Researcher: The target is the transcriptional regulator MraZ from Berkelbacteria bacterium: MFVGEYTHTIDPKGRLAVPYRMRAELADGAIVTRGMDGCLALYTKTEWAALASRVANLPLSDAKARRFARFFLAGAAEVEFDKQGRILIPAPLRSYAELGATIIVAGVYNRIELWSAARWAASTKDVKPEEDLEGLAI

The starting minibinder is: DEEEENESKDEYIDALIEKLQERLDEEGFPEHKELITVILVILLFELFPSGDPNEESYKAFFQDFKKFIKELGDDLSEDEVDEIVAILKDILVS

Predicted structure:
């Protein structure tokens, strides 16, 4: 499982040093995808396989549904850690999420989300820190 | 524990899909049910992997569901999108 919010940098080539606490579960590689909210989602291979299998096995006769399912599945990229604990985020995905040099890495249990700082601020704008902490501290 | 939890999640998702498709056929949205199903599966995977979702998680889920139905079901009116969202709310609450 993945928890925590981290501010990290991505280098000019698109390499992100994954927070140390998250690396163990990603040691065998990871899948980075487009997130539904204009972020990126980073899954373990096991979690990605569960989601992808569910989508891929839907009995889809409608062309629009098949096109969306294919777009979702094919938009994912396998990434592996280099010796320095970094992964390369493909340029099309960095463009989709508008990732600048500073990004937010958020553990959301079954996945890691990668956000531009601007989009993260916008996505949490209506959530007060004290309310958010009280909801989590139960 | 994880294997048993995943099986229960799969059964729950399957039941939701079945109910949704039946309701969409009944309520006059048979042409959209497969697209709506794909959207549901992706968003449910995000909603239920951790503990009991709180009120804010459900609010975010329905906002995203409405957004993607509207964007991807571009032949649906705003009233029709609202009807589809209401169908899913009824299924999830019941």

Modeller: All structures and binding effects here are computed and would need testing at the bench.

Researcher: Binder Glu11, in helix 1, has no steady target contact, while Asp64, in helix 3, sits near the target's like-charged Asp37. If we make E11R and D64I, do we lose affinity?

Modeller: No, predicted affinity is kept, and the baseline stays. Arg11 makes no lasting contact either, and Ile64 packs against target Met36 and Asp37. Removing a repulsion ought to help, so the contacts don't explain the tie.

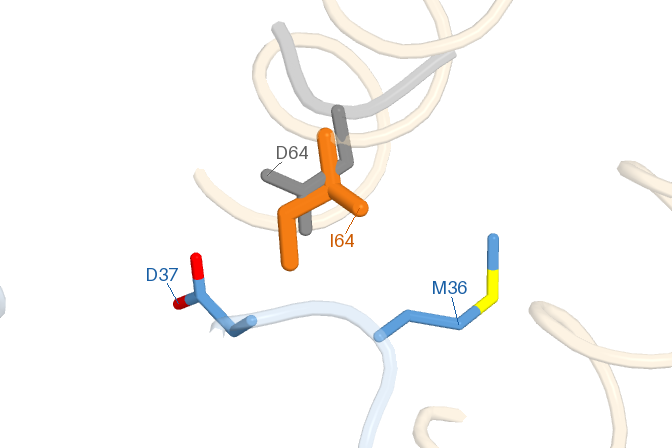
D64I beside target Met36 and Asp37, with the old side chain gray, the new one orange and target residues blue. Only one of the repeated predictions is pictured each time, with dashes for its possible hydrogen bonds; the text counts only contacts that most of the models share.

Researcher: In binder helix 2, Ile42 touches target Met36, Phe68 and Phe72, and Glu46 touches Arg111. Do I42V and E46S disrupt association?

Modeller: Yes, modelled association is disrupted. Ser46 hydrogen-bonds to target Tyr43 and, through backbone, to Arg111, but Val42 loses Met36. The shorter valine may underfill this hydrophobic patch, though either substitution could be responsible.

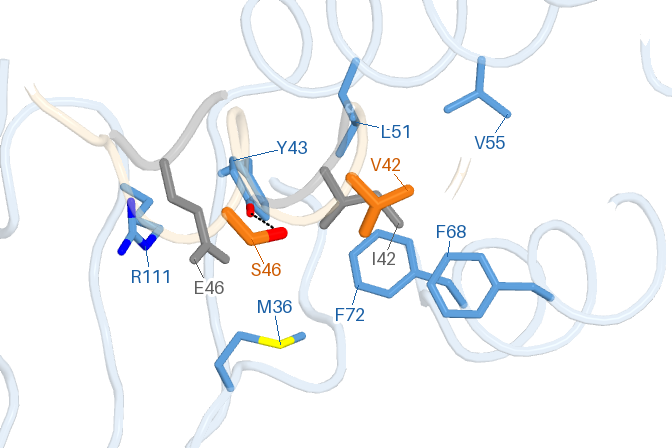
I42V and E46S with target Met36, Tyr43, Phe68, Phe72 and Arg111.

Researcher: Binder Phe45, also in helix 2, lies against target Tyr43, Glu47, Ala50 and Leu51. Quick check on F45W: gain, loss or wash?

Modeller: A predicted wash, so Phe45 stays. Trp45 gives up target Tyr43, reaches Arg54 and hydrogen-bonds to Glu47. The site seems to accept a larger ring without rewarding it.

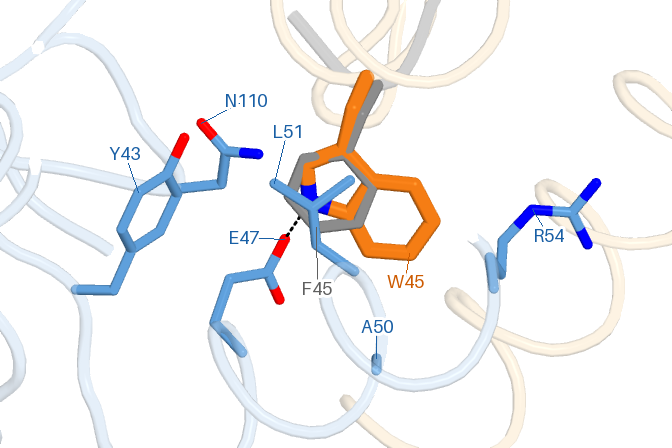
F45W among target Tyr43, Glu47, Ala50, Leu51 and Arg54.

Researcher: Take that same Phe45 and binder Pro49, a loop residue touching target Asn110. Would a mutant with F45Y and P49I beat the baseline?

Modeller: Probably not; it is predicted to fall short. No reliable bound arrangement emerges, so there are no contacts to interpret, and neither substitution can be singled out.

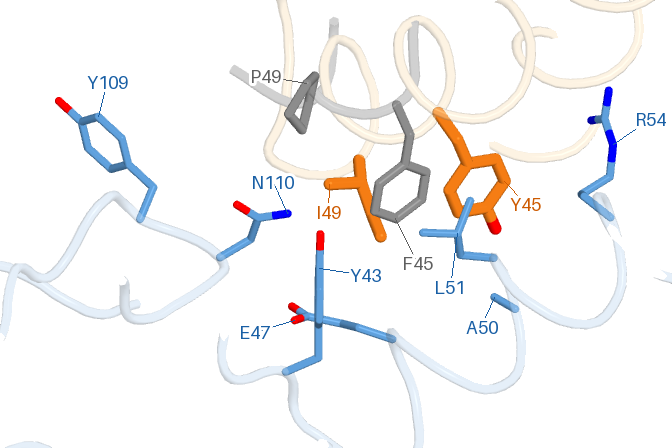
F45Y and P49I near target Glu47, Leu51, Tyr109 and Asn110.

Researcher: Binder Pro49 rests on target Asn110, and Ala60, in helix 3, has no steady partner. What is the expected outcome of P49A with A60R?

Modeller: Binding is likely improved, and this mutant becomes the baseline. Ala49 keeps the Asn110 contact, while Arg60 finds no consistent partner in this prediction. Alanine might relax the loop, but the contacts offer no clear explanation.

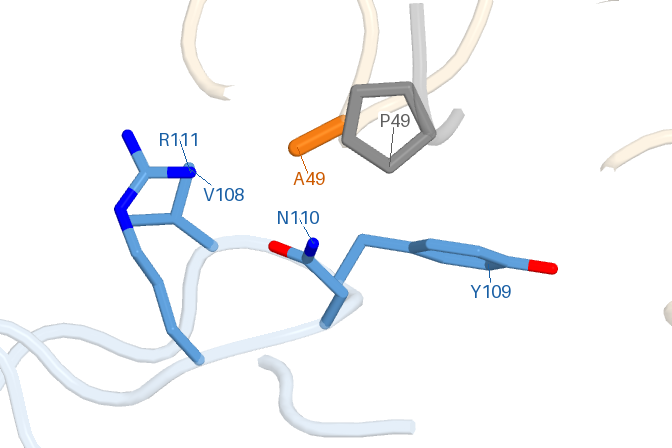
P49A beside target Tyr109, Asn110 and Arg111.

Researcher: In binder helix 2, Leu35 touches target Ala65 and Phe68, and Glu46 touches Arg111. Which way does affinity move with L35I and E46N?

Modeller: Upward in the prediction, and both are carried forward. Ile35 keeps leucine's partners, while Asn46 stays against target Arg111 and adds hydrogen bonds to Tyr43 and Asn110. An amide, able to donate and accept, plausibly suits this polar patch, though its effect isn't isolated.

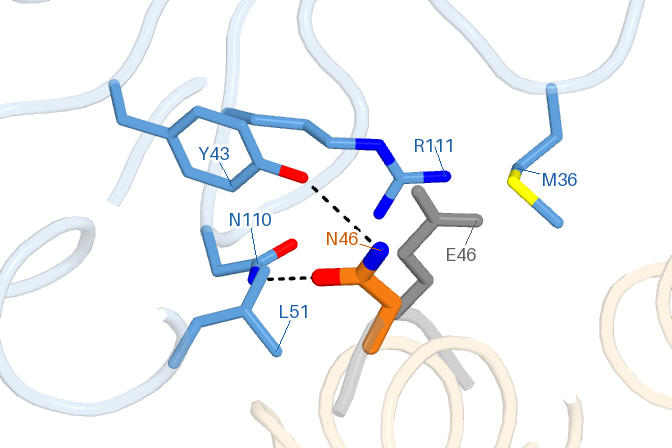
E46N with target Tyr43, Asn110 and Arg111.

Researcher: Binder Ile35 now meets target Ala65 and Phe68, and Asp64 still faces target Asp37. Do I35V and D64R cost us affinity?

Modeller: No, computed affinity holds level, so the baseline stands. Val35 trades target Phe68 for Lys64. Arg64 forms a salt bridge with target Asp37 but approaches the positive Arg111, and binder Arg60 loses a salt bridge it makes to Glu113 in the baseline. Gains and losses may cancel.

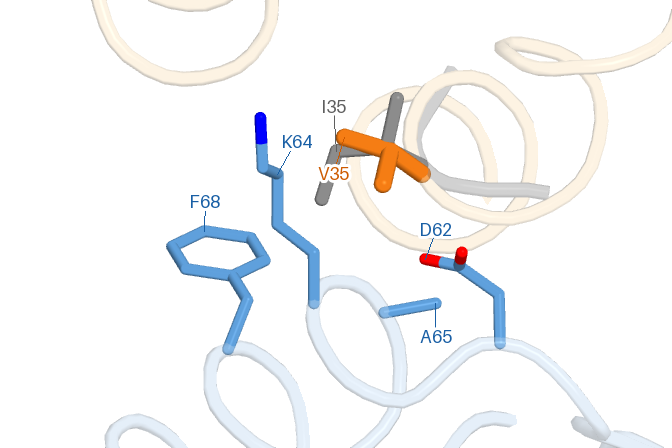
I35V near target Lys64, Ala65 and Phe68.

Researcher: Binder Phe45 currently contacts target Glu47, Ala50, Leu51 and Arg54, and Asp74, in a loop, forms a salt bridge with Lys64. Do F45Y and D74Q disturb association?

Modeller: Yes, predicted association is badly disrupted. Tyr45 hydrogen-bonds to target Glu47 but leaves Arg54, and neutral Gln74 only grazes Lys64. The lost charge pair may matter. Both Tyr45 mutants fare poorly, so its hydroxyl is also suspect, although it never appears alone.

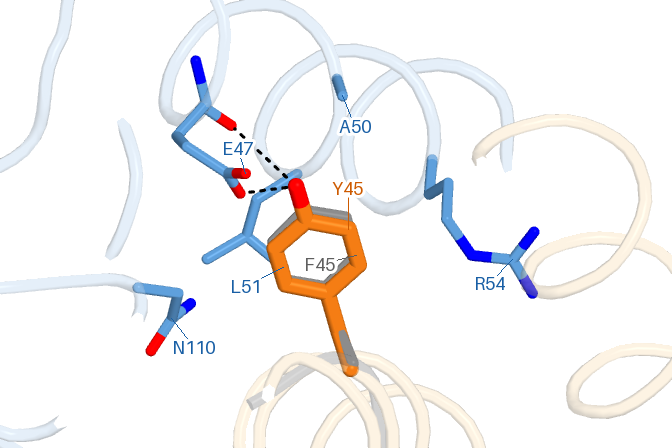
F45Y with target Glu47, Ala50, Leu51 and Arg54.

Researcher: Binder Tyr58 in helix 3 and Val93 in helix 4 lack steady target contacts. Y58R with V93E: gain, loss or wash?

Modeller: A wash in the model, and neither is kept. The new side chains don't engage the target either, which probably explains why charge there matters little.

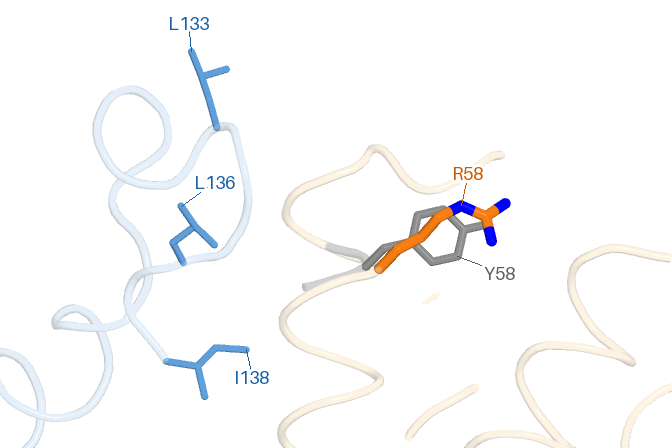
Y58R with target Leu133, Leu136 and Ile138.

Researcher: Binder Leu43, in helix 2, touches target Met36, and Glu55, in helix 3, touches Ile138. Would L43F with E55V outdo the baseline?

Modeller: Probably not; weaker binding is expected. Phe43 still meets Met36, Val55 hardly reaches Ile138, and binder Asp74 loses its salt bridge to target Lys64. The bulkier ring might shift the packing, but the two effects can't be separated.

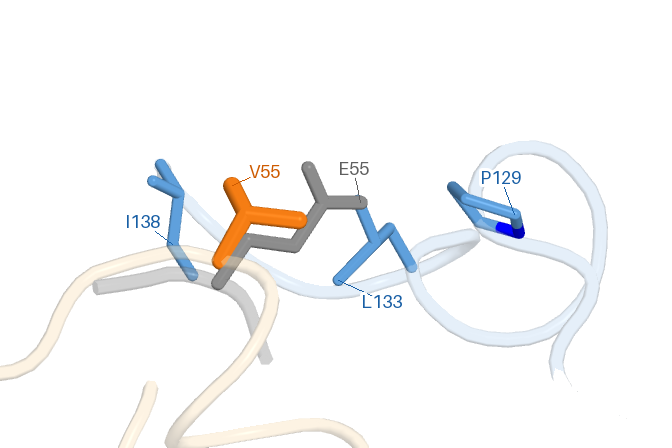
E55V near target Pro129, Leu133 and Ile138.

Researcher: Again, binder Leu43 sits on target Met36, and Tyr58 has no regular partner. What should we expect from L43I and Y58F?

Modeller: Binding is likely impaired. Ile43 retains Met36 and Phe58 stays unengaged, so the contacts don't show why. Since both Leu43 replacements come with predicted losses, leucine's shape may fit best.

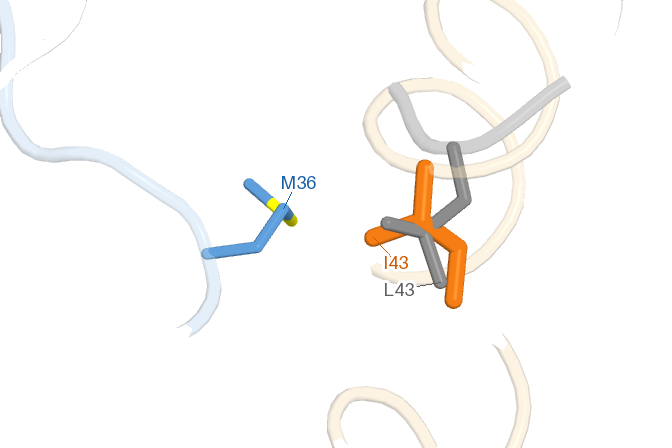
L43I beside target Met36.

Researcher: Binder Asp14, in helix 1, forms a salt bridge with target Arg54. Glu34, in helix 2, lies along the target's Leu60, Ser61 and Asp62 loop, hydrogen-bonding to its backbone and to Ser61. Where do D14N and E34L take affinity?

Modeller: Sharply downward, by prediction, with no trustworthy placement of the binder. Asparagine lacks the charge for a salt bridge and leucine's side chain cannot hydrogen-bond, so two polar anchors are probably lost together.

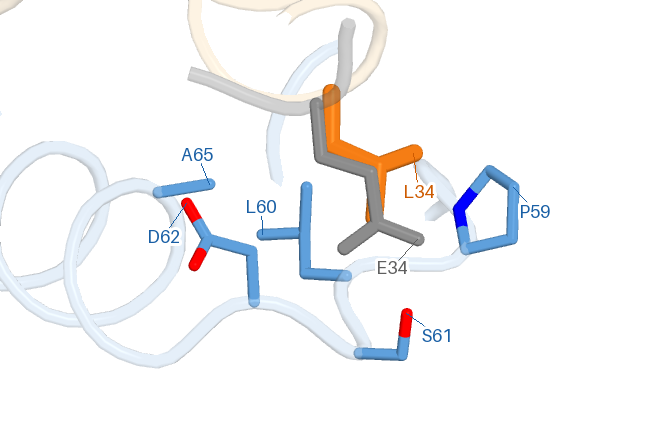
E34L at target Leu60, Ser61 and Asp62.

Researcher: In binder helix 3, Glu55 touches target Ile138, while Leu72 touches Phe68 and makes a backbone hydrogen bond to Lys64. Do we lose affinity with E55D and L72F?

Modeller: No, modelled affinity is about the same, and the baseline is unchanged. Asp55 drops Ile138. Phe72 contacts target Phe68 and Phe71 but loses the hydrogen bond, so the added aromatic packing may only offset the losses.

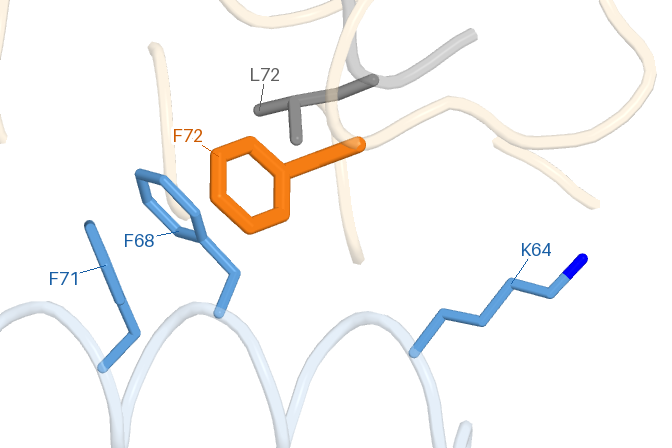
L72F with target Lys64, Phe68 and Phe71.

Researcher: Binder Asp64 remains close to the target's negative Asp37. Does D64I alone disrupt association?

Modeller: No, association is predicted to be promoted, and this becomes the baseline. Ile64 nestles against target Met36 and Asp37, probably replacing repulsion with nonpolar packing. Its earlier tie involved E11R and a different baseline, and either could have masked the benefit.

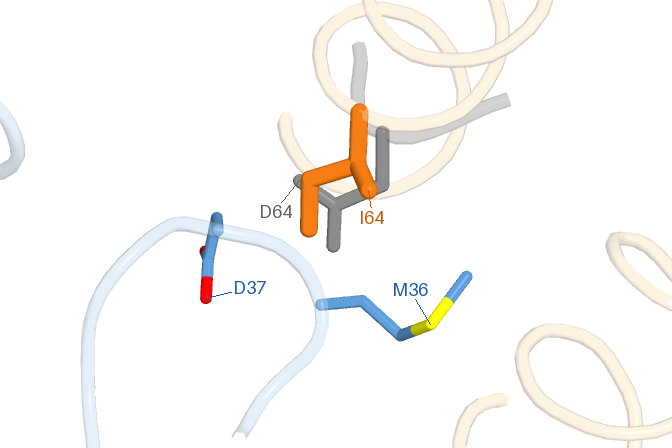
D64I against target Met36 and Asp37.

Researcher: Binder Ala49, in the loop, touches target Asn110, and Glu56, in helix 3, touches Val127. A49F plus E56F: gain, loss or wash?

Modeller: A large predicted loss. Phe56 keeps Val127, but Phe49 only brushes target Tyr109 and Asn110, and binder Asn46 loses its hydrogen bond to Asn110. Bulk at 49 may push this region apart, which would also fit the Ile49 mutant, though both carry another substitution.

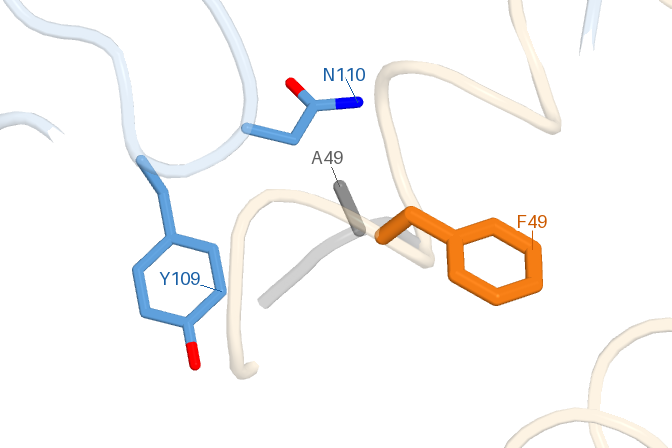
A49F near target Tyr109 and Asn110.

Researcher: Binder Val41, in helix 2, sits against target Arg54 and Leu58. If V41R were built, would it beat the baseline?

Modeller: Probably not; it is predicted to fall far short, with no dependable bound structure. A long, positive side chain likely crowds this spot and repels target Arg54.

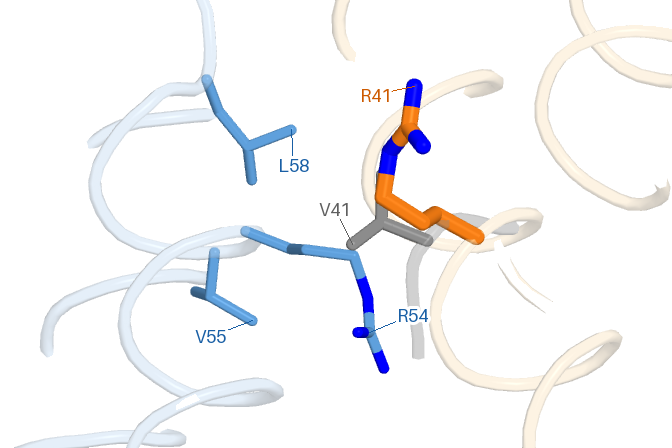
V41R with target Arg54, Val55 and Leu58.

Researcher: Which design is best overall?

Modeller: The one carrying L35I, E46N, P49A, A60R and D64I. It is predicted to bind far better than the start, with a confidently modelled interface: DEEEENESKDEYIDALIEKLQERLDEEGFPEHKEIITVILVILLFNLFASGDPNEESYKRFFQIFKKFIKELGDDLSEDEVDEIVAILKDILVS

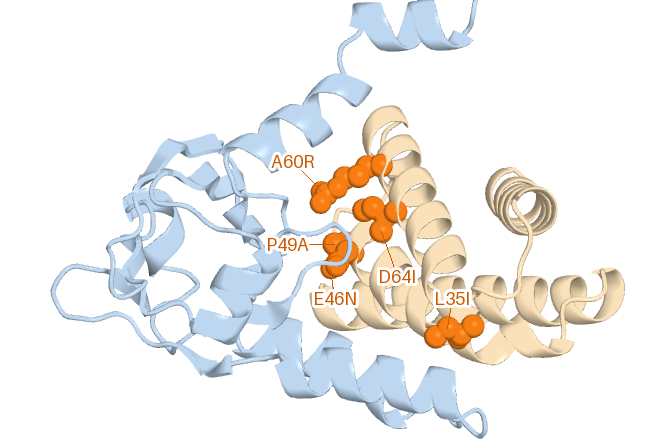
The whole final complex, with the target pale blue, the binder pale orange and side chains differing from the start as orange spheres.

Researcher: What does this target want from a binder?

Modeller: The predictions favor a hydrophobic face on helix 2. Binder Ile35, Val38, Val41, Ile42 and Leu43 cover target Met36, Leu58, Phe68 and Phe72, with Phe45, or tryptophan, against Ala50 and Leu51. Binder position 64 does best as isoleucine beside target Met36 and Asp37, and position 49 as a small residue by Asn110.

Around that core, they favor matched polar groups. Binder Asp10 and Asp14 pair with target Arg54, Glu34 with the Ser61 loop, Asn46 with Tyr43 and Asn110, and Asp74 with Lys64. In the best model, binder Arg60 also bridges to target Asp37 and Glu113, and Lys59 to Asp132.

The clearest things to avoid are arginine at binder position 41 and negative charge at 64. On evidence from paired substitutions only, the predictions also discourage shortening Ile42, reshaping Leu43, tyrosine at 45, bulk at 49, and removing the acids at 14, 34 or 74.